A nanobody against bacterial ribosomal protein bL9

The starting design is a nanobody that meets its target, large ribosomal subunit protein bL9, mainly through CDR3 and CDR2. Nothing here is measured: the structures and all effects on binding are a model's predictions. Numbering is sequential along each chain.

Target: MKVILKENIEKLGFKDEIVDVKNGFARNFLIPKNKAVIATENAIKVLNENLRQQESKLKEEIENANKTLEELSKLNIVIKSKLQEDGKKLFGSISSKQLVDEIGKHGIEIDRKFVKLNSVKEIGSYTAEIRLHRKVNCSLEFKVVSDKN

Starting design: ELQLVESGGGLVQAGGSLTVSCAASGRTFSDLDMGWSRQAPGKERELVAGIISDGDTFYADSVKGRFTISRDNAKNTLYLQMNSLKPEDTAMYYCAADGAAFYTTPGFGADEYWGQGTQVTVSG

Predicted structure:
């Protein structure tokens, strides 16, 4: 079922975004709690008109998100983790929370709700996808290394 | 890696009660959105109960007032208390986390995890 979000929803999307969710989640949680509306043809037309009326606010939001993107592109993110006996595999995987916490040490706050990681189970170099705004995405490179000397 | 293992299924007479459990291992449990889905023979899997990481819960109309979802973050365990069971509740019950629980396509910041399921059979 496609719905239009009325607020930012963790792990799902931003306000005013059209997302595809399971029918039970939409009908039993999102819609009754006024967190989303069904994305009918008419609802989409109303959404597009509202976005057009907010053009200058949206431009300011995008500019602020692009400043954050520029700051992120300057970082060298390294996550230290414990290794299994083979010296390559981690005891677990690297989470979006761990990445966001490491970014935060550099004075940049990222909402982990909008960070996507593929499975990270070994030392190496990886890329995370981060949404800073509905219109602004970035790919962040980071490294996972051993916490041993 | 997050692993989900369901248990507590079995045969129950109509009108009876049963609690199924889902043990999680390998990751911090409290950050997960979690839910229970079920699949009856010849039917599609349906989401029957969910719990959001902030503690909010929701239920399908078919189970409201009879089923209660809960979680114990100290034990990394998700529960489904099922009361007033009906033959129509007969299904394989699956625990799911993050994208598998609620989304058609995994969103940002969400991983997709399913358990293997536990069978609940309601006779009568």
């Amino acid at each position: 079922m496609k719905v239009i979000l009325k607020e930012n929803i963790e792990k799902l999307g931003f306000k005013d975004e059209i997302v595809d969710v399971k029918n039970g989640f939409a009908r039993n949680f999102l819609i009754p709690k006024n967190k989303a509306v069904i994305a009918t043809e008419n609802a989409i037309k109303v959404l597009n008109e509202n976005l057009r009326q907010q053009e200058s606010k949206l431009k300011e939001e995008i500019e602020n998100a692009n400043k954050t993107l520029e700051e992120l592109s300057k970082l060298n993110i390294v996550i230290k983790s414990k290794l299994q006996e083979d010296g390559k595999k981690l005891f677990g995987s690297i989470s979006s929370k761990q990445l966001v916490d490491e970014i935060g040490k550099h004075g940049i706050e990222i909402d982990r709700k909008f960070v996507k990681l593929n499975s990270v189970k070994e030392i190496g170099s990886y890329t995370a996808e981060i949404r800073l705004h509905r219109k602004v995405n970035c790919s962040l490179e980071f490294k996972v290394v051993s916490d041993k000397n | 890696e997050l692993q989900l293992v369901e248990s507590g299924g079995g045969l129950v007479q109509a009108g009876g009660s049963l609690t199924v459990s889902c043990a999680a291992s390998g990751r911090t449990f409290s950050d997960l959105d979690m839910g229970w889905s079920r699949q009856a023979p010849g039917k599609e899997r349906e989401l029957v109960a969910g719990i959001i990481s902030d503690g909010d819960t929701f239920y399908a109309d078919s189970v409201k007032g009879r089923f209660t979802i809960s979680r114990d973050n100290a034990k990394n365990t998700l529960y489904l208390q099922m009361n007033s069971l009906k033959p129509e509740d007969t299904a394989m019950y699956y625990c799911a986390a993050d994208g598998a629980a609620f989304y058609t396509t995994p969103g940002f910041g969400a991983d997709e995890y399913w358990g293997q399921g536990t069978q609940v059979t309601v006779s009568g």

Binder I52, D56 and F58 in CDR2, with framework L47, cover a helical patch formed by target G24, F25, N28 and F29. In CDR3, A100, F102 and T104 hydrogen-bond along target V21 and K22, Y103 rests against target L12 and F25, and F108 lies on target F114, V115, K116, E129 and R131. Target K11 forms a salt bridge with binder D98 and a hydrogen bond with the backbone of binder D31.

Step 1, F102L+Y103G+G107R, is predicted to be deleterious. The variant cannot be placed reliably. Glycine removes the ring that meets target L12 and F25, and arginine adds positive charge near target K11, but these possible costs cannot be separated.

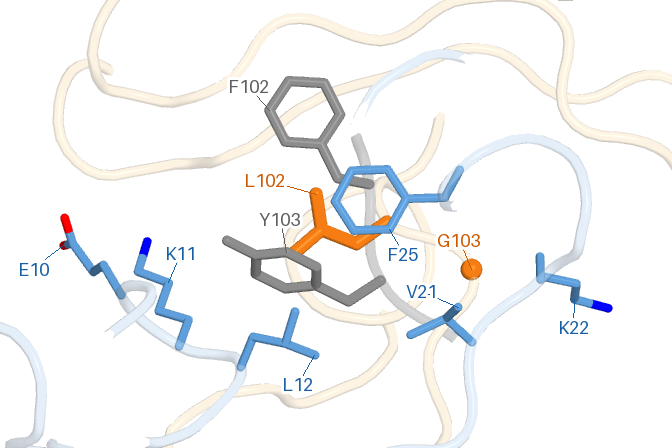
Y103G and F102L near target L12, K22 and F25, with old side chains gray, new ones orange and target residues blue. The close-ups each come from a single predicted structure, whose polar contacts are dashed; a bond that most other predictions lack is treated as absent in the text.

Step 2 makes F102L alone, and the predicted effect is beneficial. Leucine keeps both the main-chain hydrogen bond with target K22 and the packing against target F25. The smaller hydrophobe may fit more comfortably, though the contacts show no difference. This design becomes the incumbent, the base for further edits.

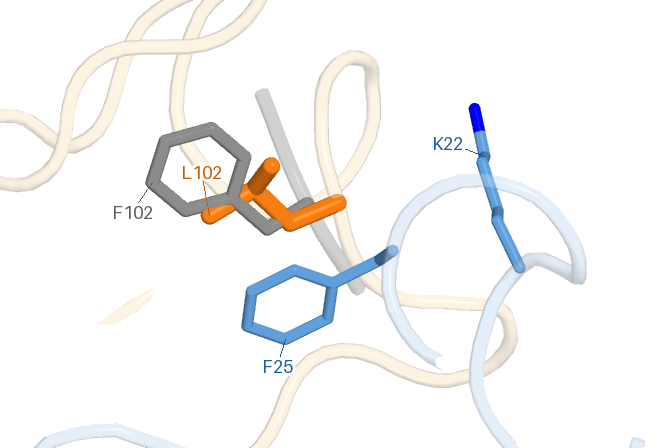
F102L beside target K22 and F25.

Step 3, Y103R, is deleterious in the prediction. Arginine still meets target F25 and hydrogen-bonds to the backbone of target E10 and K22, but gives up tyrosine's packing against target K11 and L12. Binder I52, A100 and T104 also lose contacts, suggesting that the new bonds do not repay the disturbance.

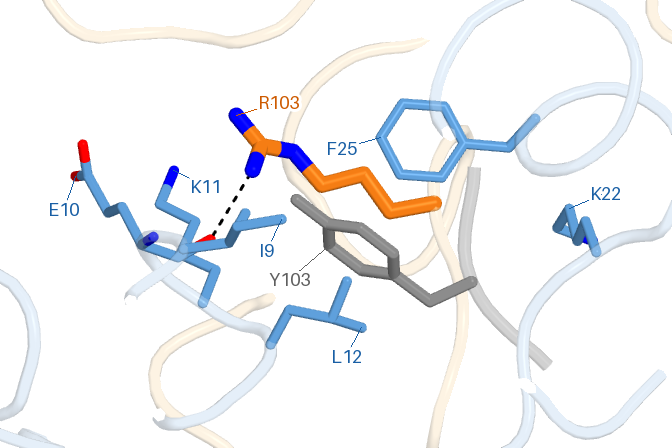
Y103R among target E10, K11, L12, K22 and F25.

In step 4, A101L is predicted to be neutral. Alanine only grazes target K22, and leucine extends that light touch to target F25. A salt bridge appears between binder D33 and target K11 without evident gain, and the edit is not kept.

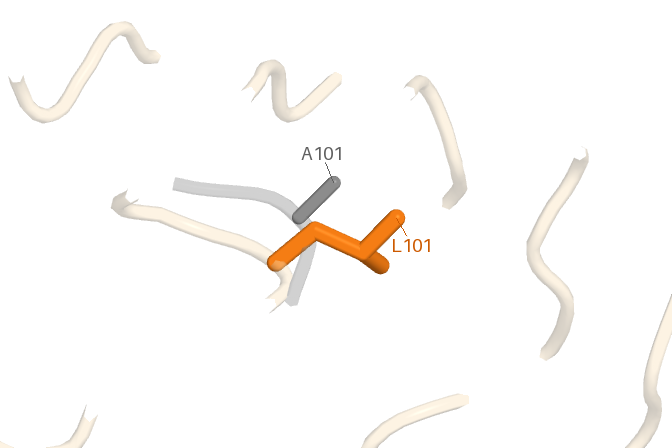
A101L, with no target residue close enough to draw.

Step 5 combines A101Q+F108Y+G109F, with a strongly deleterious predicted effect. No dependable pose emerges. A hydroxyl on the well-surrounded binder F108, or a ring replacing glycine near target K11 and K116, could crowd the interface, but no edit is isolated.

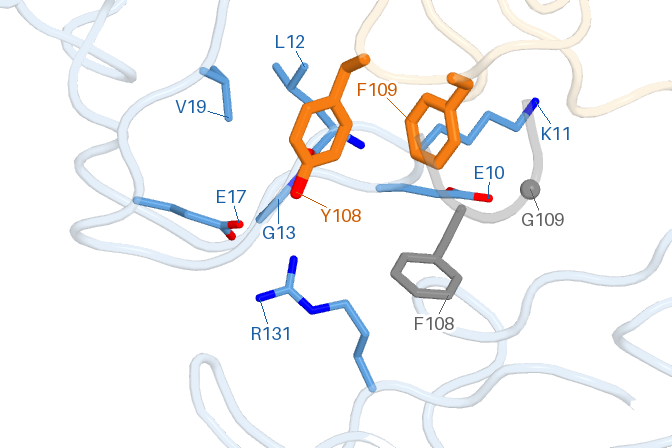
F108Y and G109F laid onto the earlier pose, near target K11, L12, V19 and R131.

For step 6, D111E, the prediction is neutral. Aspartate has no stable contact, while the longer glutamate just reaches target K116 and N118. Binder I52 meanwhile loses its contact with target F25. The incumbent stands.

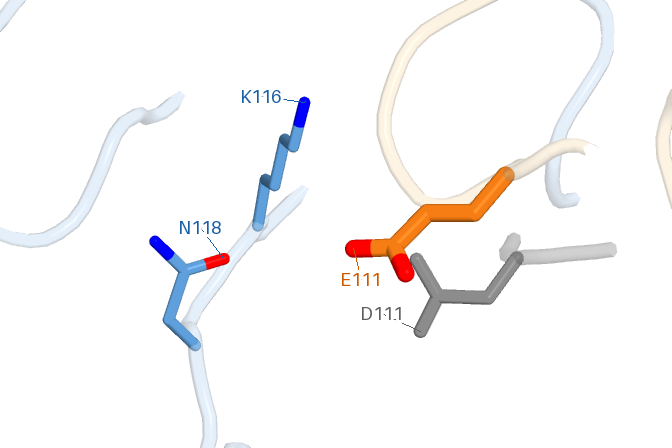
D111E near target K116 and N118.

Step 7, F58S+Y59R+T104A, is predicted to be strongly deleterious. Serine removes the ring spanning target F25, N28 and F29, and alanine trims a side chain lying against target D20 and V21. Either loss could matter, as could the arginine, but the variant's placement is too uncertain to tell.

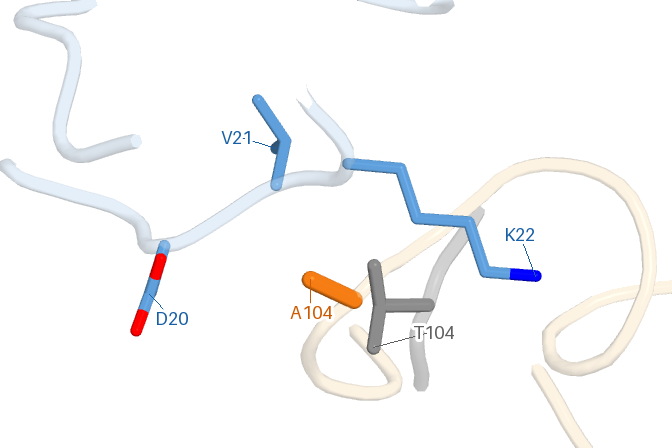
T104A beside target D20, V21 and K22.

R27K, in step 8, is computed to be neutral and is set aside. Neither side chain holds a lasting contact with the target, consistent with a charge-preserving swap away from the core of the interface.

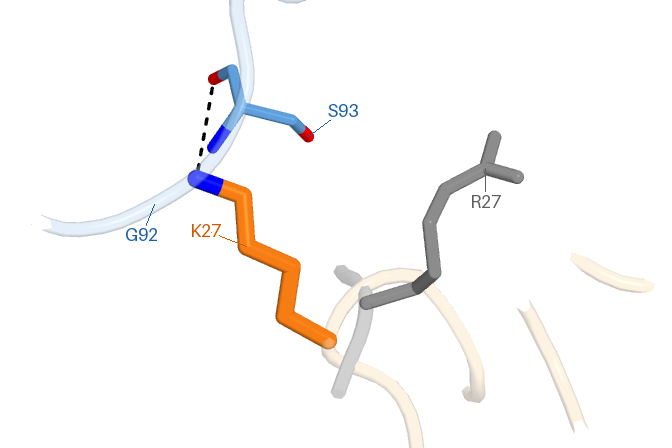
R27K with target G92 and S93.

Step 9 tries A101T, which the model predicts to be deleterious. Alanine only brushes target K22, yet threonine leaves the pose unresolved, so the contacts offer no explanation. Since the larger leucine is tolerated, threonine's polarity or its branching next to the backbone may unsettle the loop.

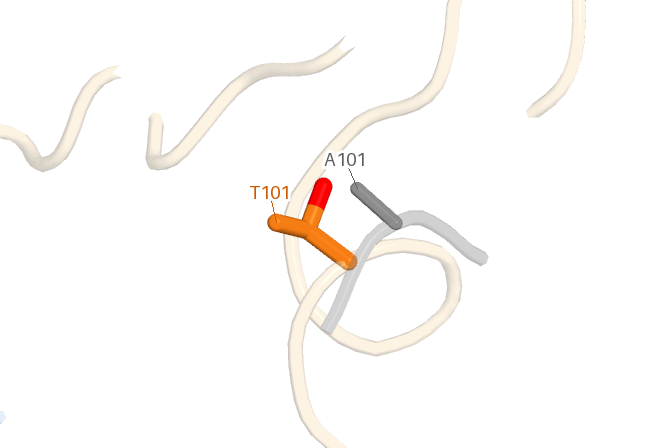
A101T, with no target residue within drawing range.

In step 10, Y59N+L102V+F108A has a strongly deleterious predicted effect. The binder finds no reliable position. Losing the broad contact of F108 with the target surface from F114 to K116, and with E129 and R131, is a plausible cause, although valine may also reach target F25 less well.

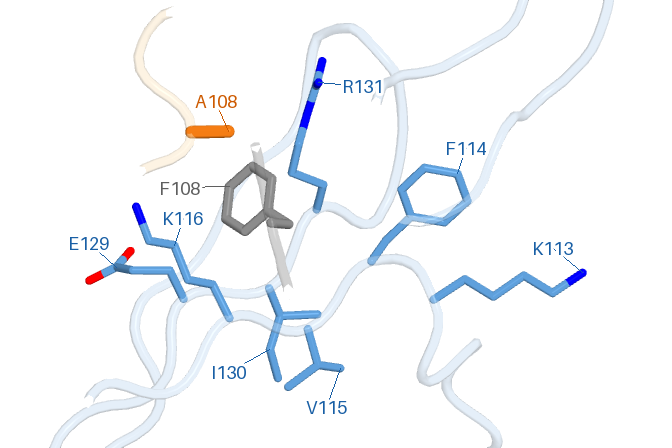
F108A laid onto the earlier pose, against target F114, V115, K116, E129 and R131.

Step 11, D56Y+Y59S+G109T, is predicted to be sharply deleterious. In the incumbent, D56 lies against target F29, Y59 skims target N28, and G109 sits near target K11 and K116. Added bulk or lost glycine flexibility might interfere, but there is no trustworthy pose to check.

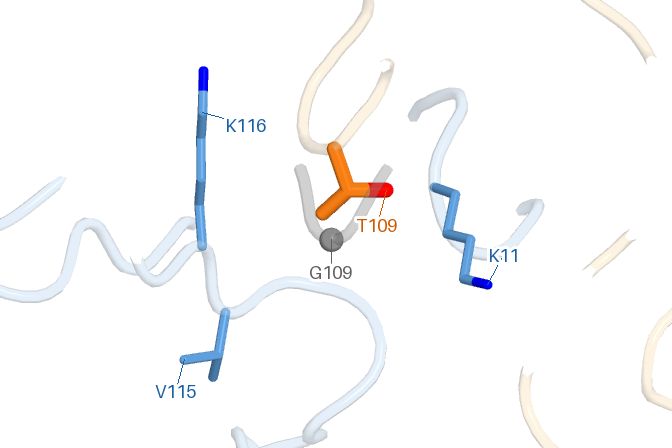
G109T laid onto the earlier pose, near target K11, V115 and K116.

Step 12 makes G99L, and the prediction is strongly deleterious. Glycine has only a glancing contact with target K22, and the leucine variant cannot be placed with confidence. CDR3 may need the small size or backbone freedom of glycine to hold its shape.

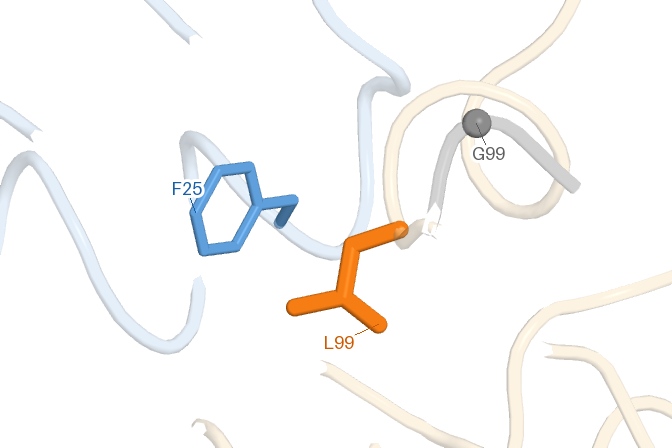
G99L near target F25.

For step 13, I52Y+T104D+A110Y, the predicted effect is deleterious. The original residues all touch the target: I52 at F25 and F29, T104 at D20 and V21, and A110 at K11. The tyrosines may be too large, and aspartate may repel target D20, though the new pose is undetermined.

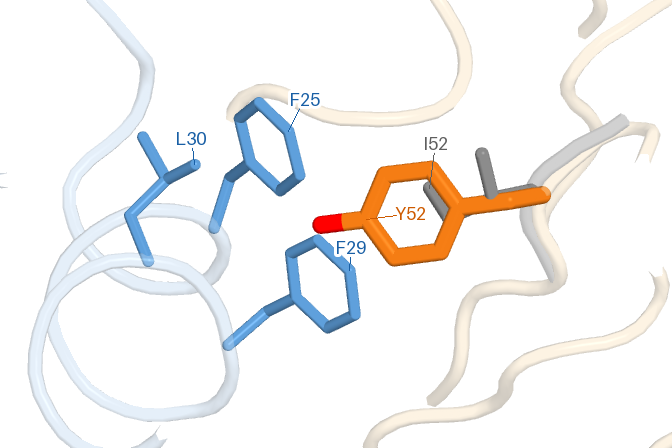
I52Y laid onto the earlier pose, beside target F25, F29 and L30.

Step 14, I52L+A101L+Y103R, is predicted to be strongly beneficial. Binder L52 keeps the contact with target F29 but not F25, and L101 lightly touches target K22 and F25. Binder R103 now lies along target L12 and hydrogen-bonds to its backbone, a role suited to a long aliphatic stem with a polar tip. Binder D33 gains packing and a salt bridge with target K11, and binder L47 reaches target N28. In exchange, binder A100 loses its bond to target K22, and binder T104 loses its packing against target D20 and its bond to V21.

Alone, Y103R is predicted to be deleterious and A101L neutral, while I52L is untested, so the edits appear to depend on one another. All three join F102L in the new incumbent.

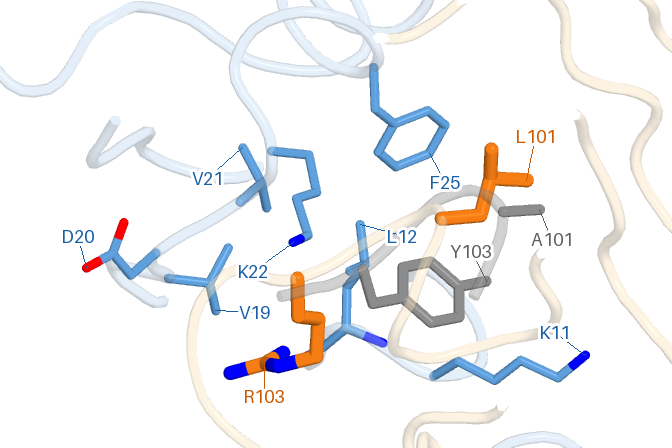
Y103R and A101L near target K11, L12, K22 and F25.

In step 15, G26Y+D56F+G99E is computed to be strongly deleterious. No convincing pose remains. Binder G99 again acquires a side chain, echoing step 12, but the rings introduced next to target F29 and near target S119 and K121 could also contribute.

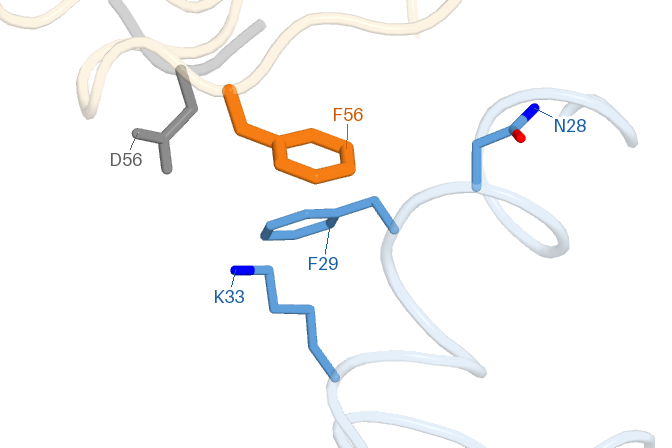
D56F beside target N28, F29 and K33.

Step 16, the reversion R103Y, is predicted to be strongly deleterious. Tyrosine itself makes ample contact, resting against target K11 and L12 and hydrogen-bonding to their backbones and to K22. However, binder D33, D98 and L102 all stop packing against target K11. Arginine therefore matters in this background, perhaps by letting its neighbors close around that lysine, and it stays.

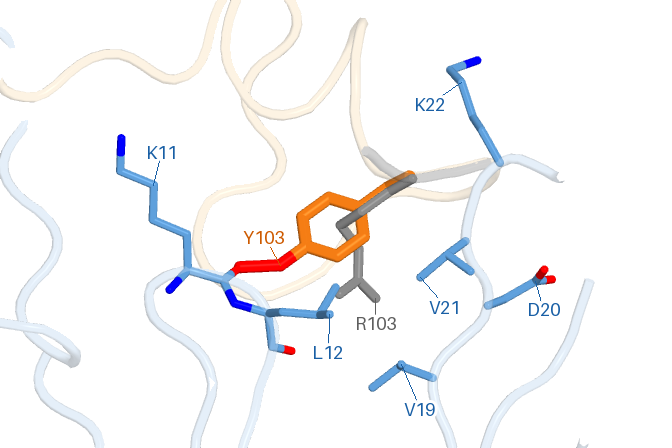
R103Y near target K11, L12 and K22.

Step 17, G26I+F58R+D111G, gives a strongly deleterious prediction. The binder shifts to a different pose, in which R58 meets target Q84, L90, F91 and G92 instead of the helical patch. Binder I26 has no stable contact, and glycine removes the incumbent's salt bridge from D111 to target K116. Losing the ring and the charge together plausibly undermines the original pose.

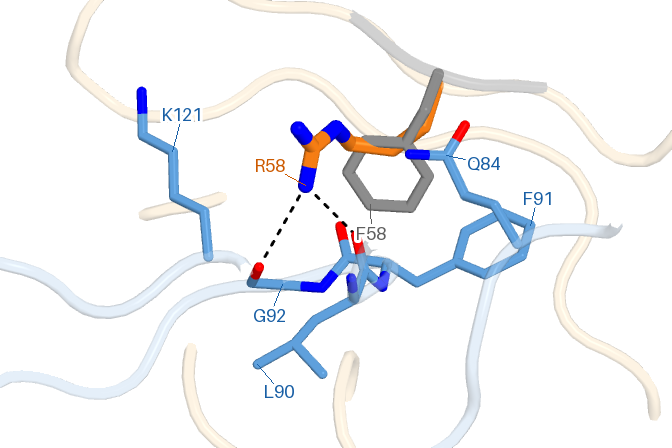
F58R near target Q84, L90, F91 and G92, with the old binder laid onto the new pose.

The best design overall is that of step 14, carrying I52L+A101L+F102L+Y103R. It is predicted to be far better than the start, with moderate confidence in the modelled interface.

Final design: ELQLVESGGGLVQAGGSLTVSCAASGRTFSDLDMGWSRQAPGKERELVAGILSDGDTFYADSVKGRFTISRDNAKNTLYLQMNSLKPEDTAMYYCAADGALLRTTPGFGADEYWGQGTQVTVSG

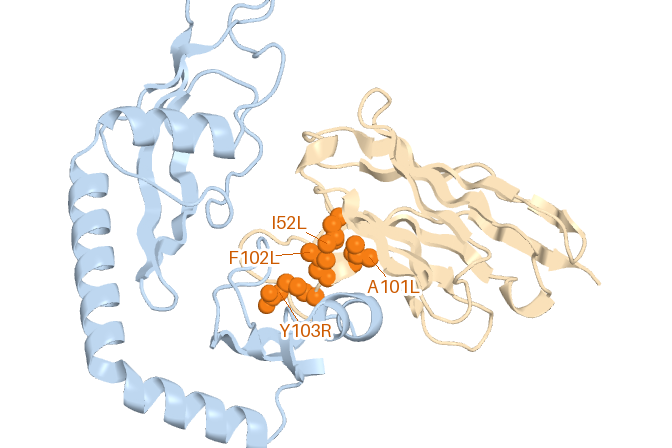
The final complex, with the target pale blue, the binder pale orange and side chains that differ from the start as orange spheres.

For this target, the predictions favor hydrophobic cover over the helix bearing F25 and F29: leucines at binder 47, 52 and 102, and phenylalanine at 58. They favor aspartates at binder 33 and 98 around target K11, and arginine at 103 against target L12, provided L52 and L101 accompany it. The best model also keeps main-chain pairing with target K22, binder T104 hydrogen-bonded to target D20, an acid at binder 111 near target K116, and binder F108 on the surface around target F114 and R131. Support for F58, T104 and F108 rests on contacts and combined edits only.

The predictions argue against a large side chain at binder 99, threonine at 101, and combinations that strip the rings at 58 or 108 or enlarge G109. They also favor retesting an edit when its neighbors change, since the preferred residue at binder 103 reverses with its surroundings.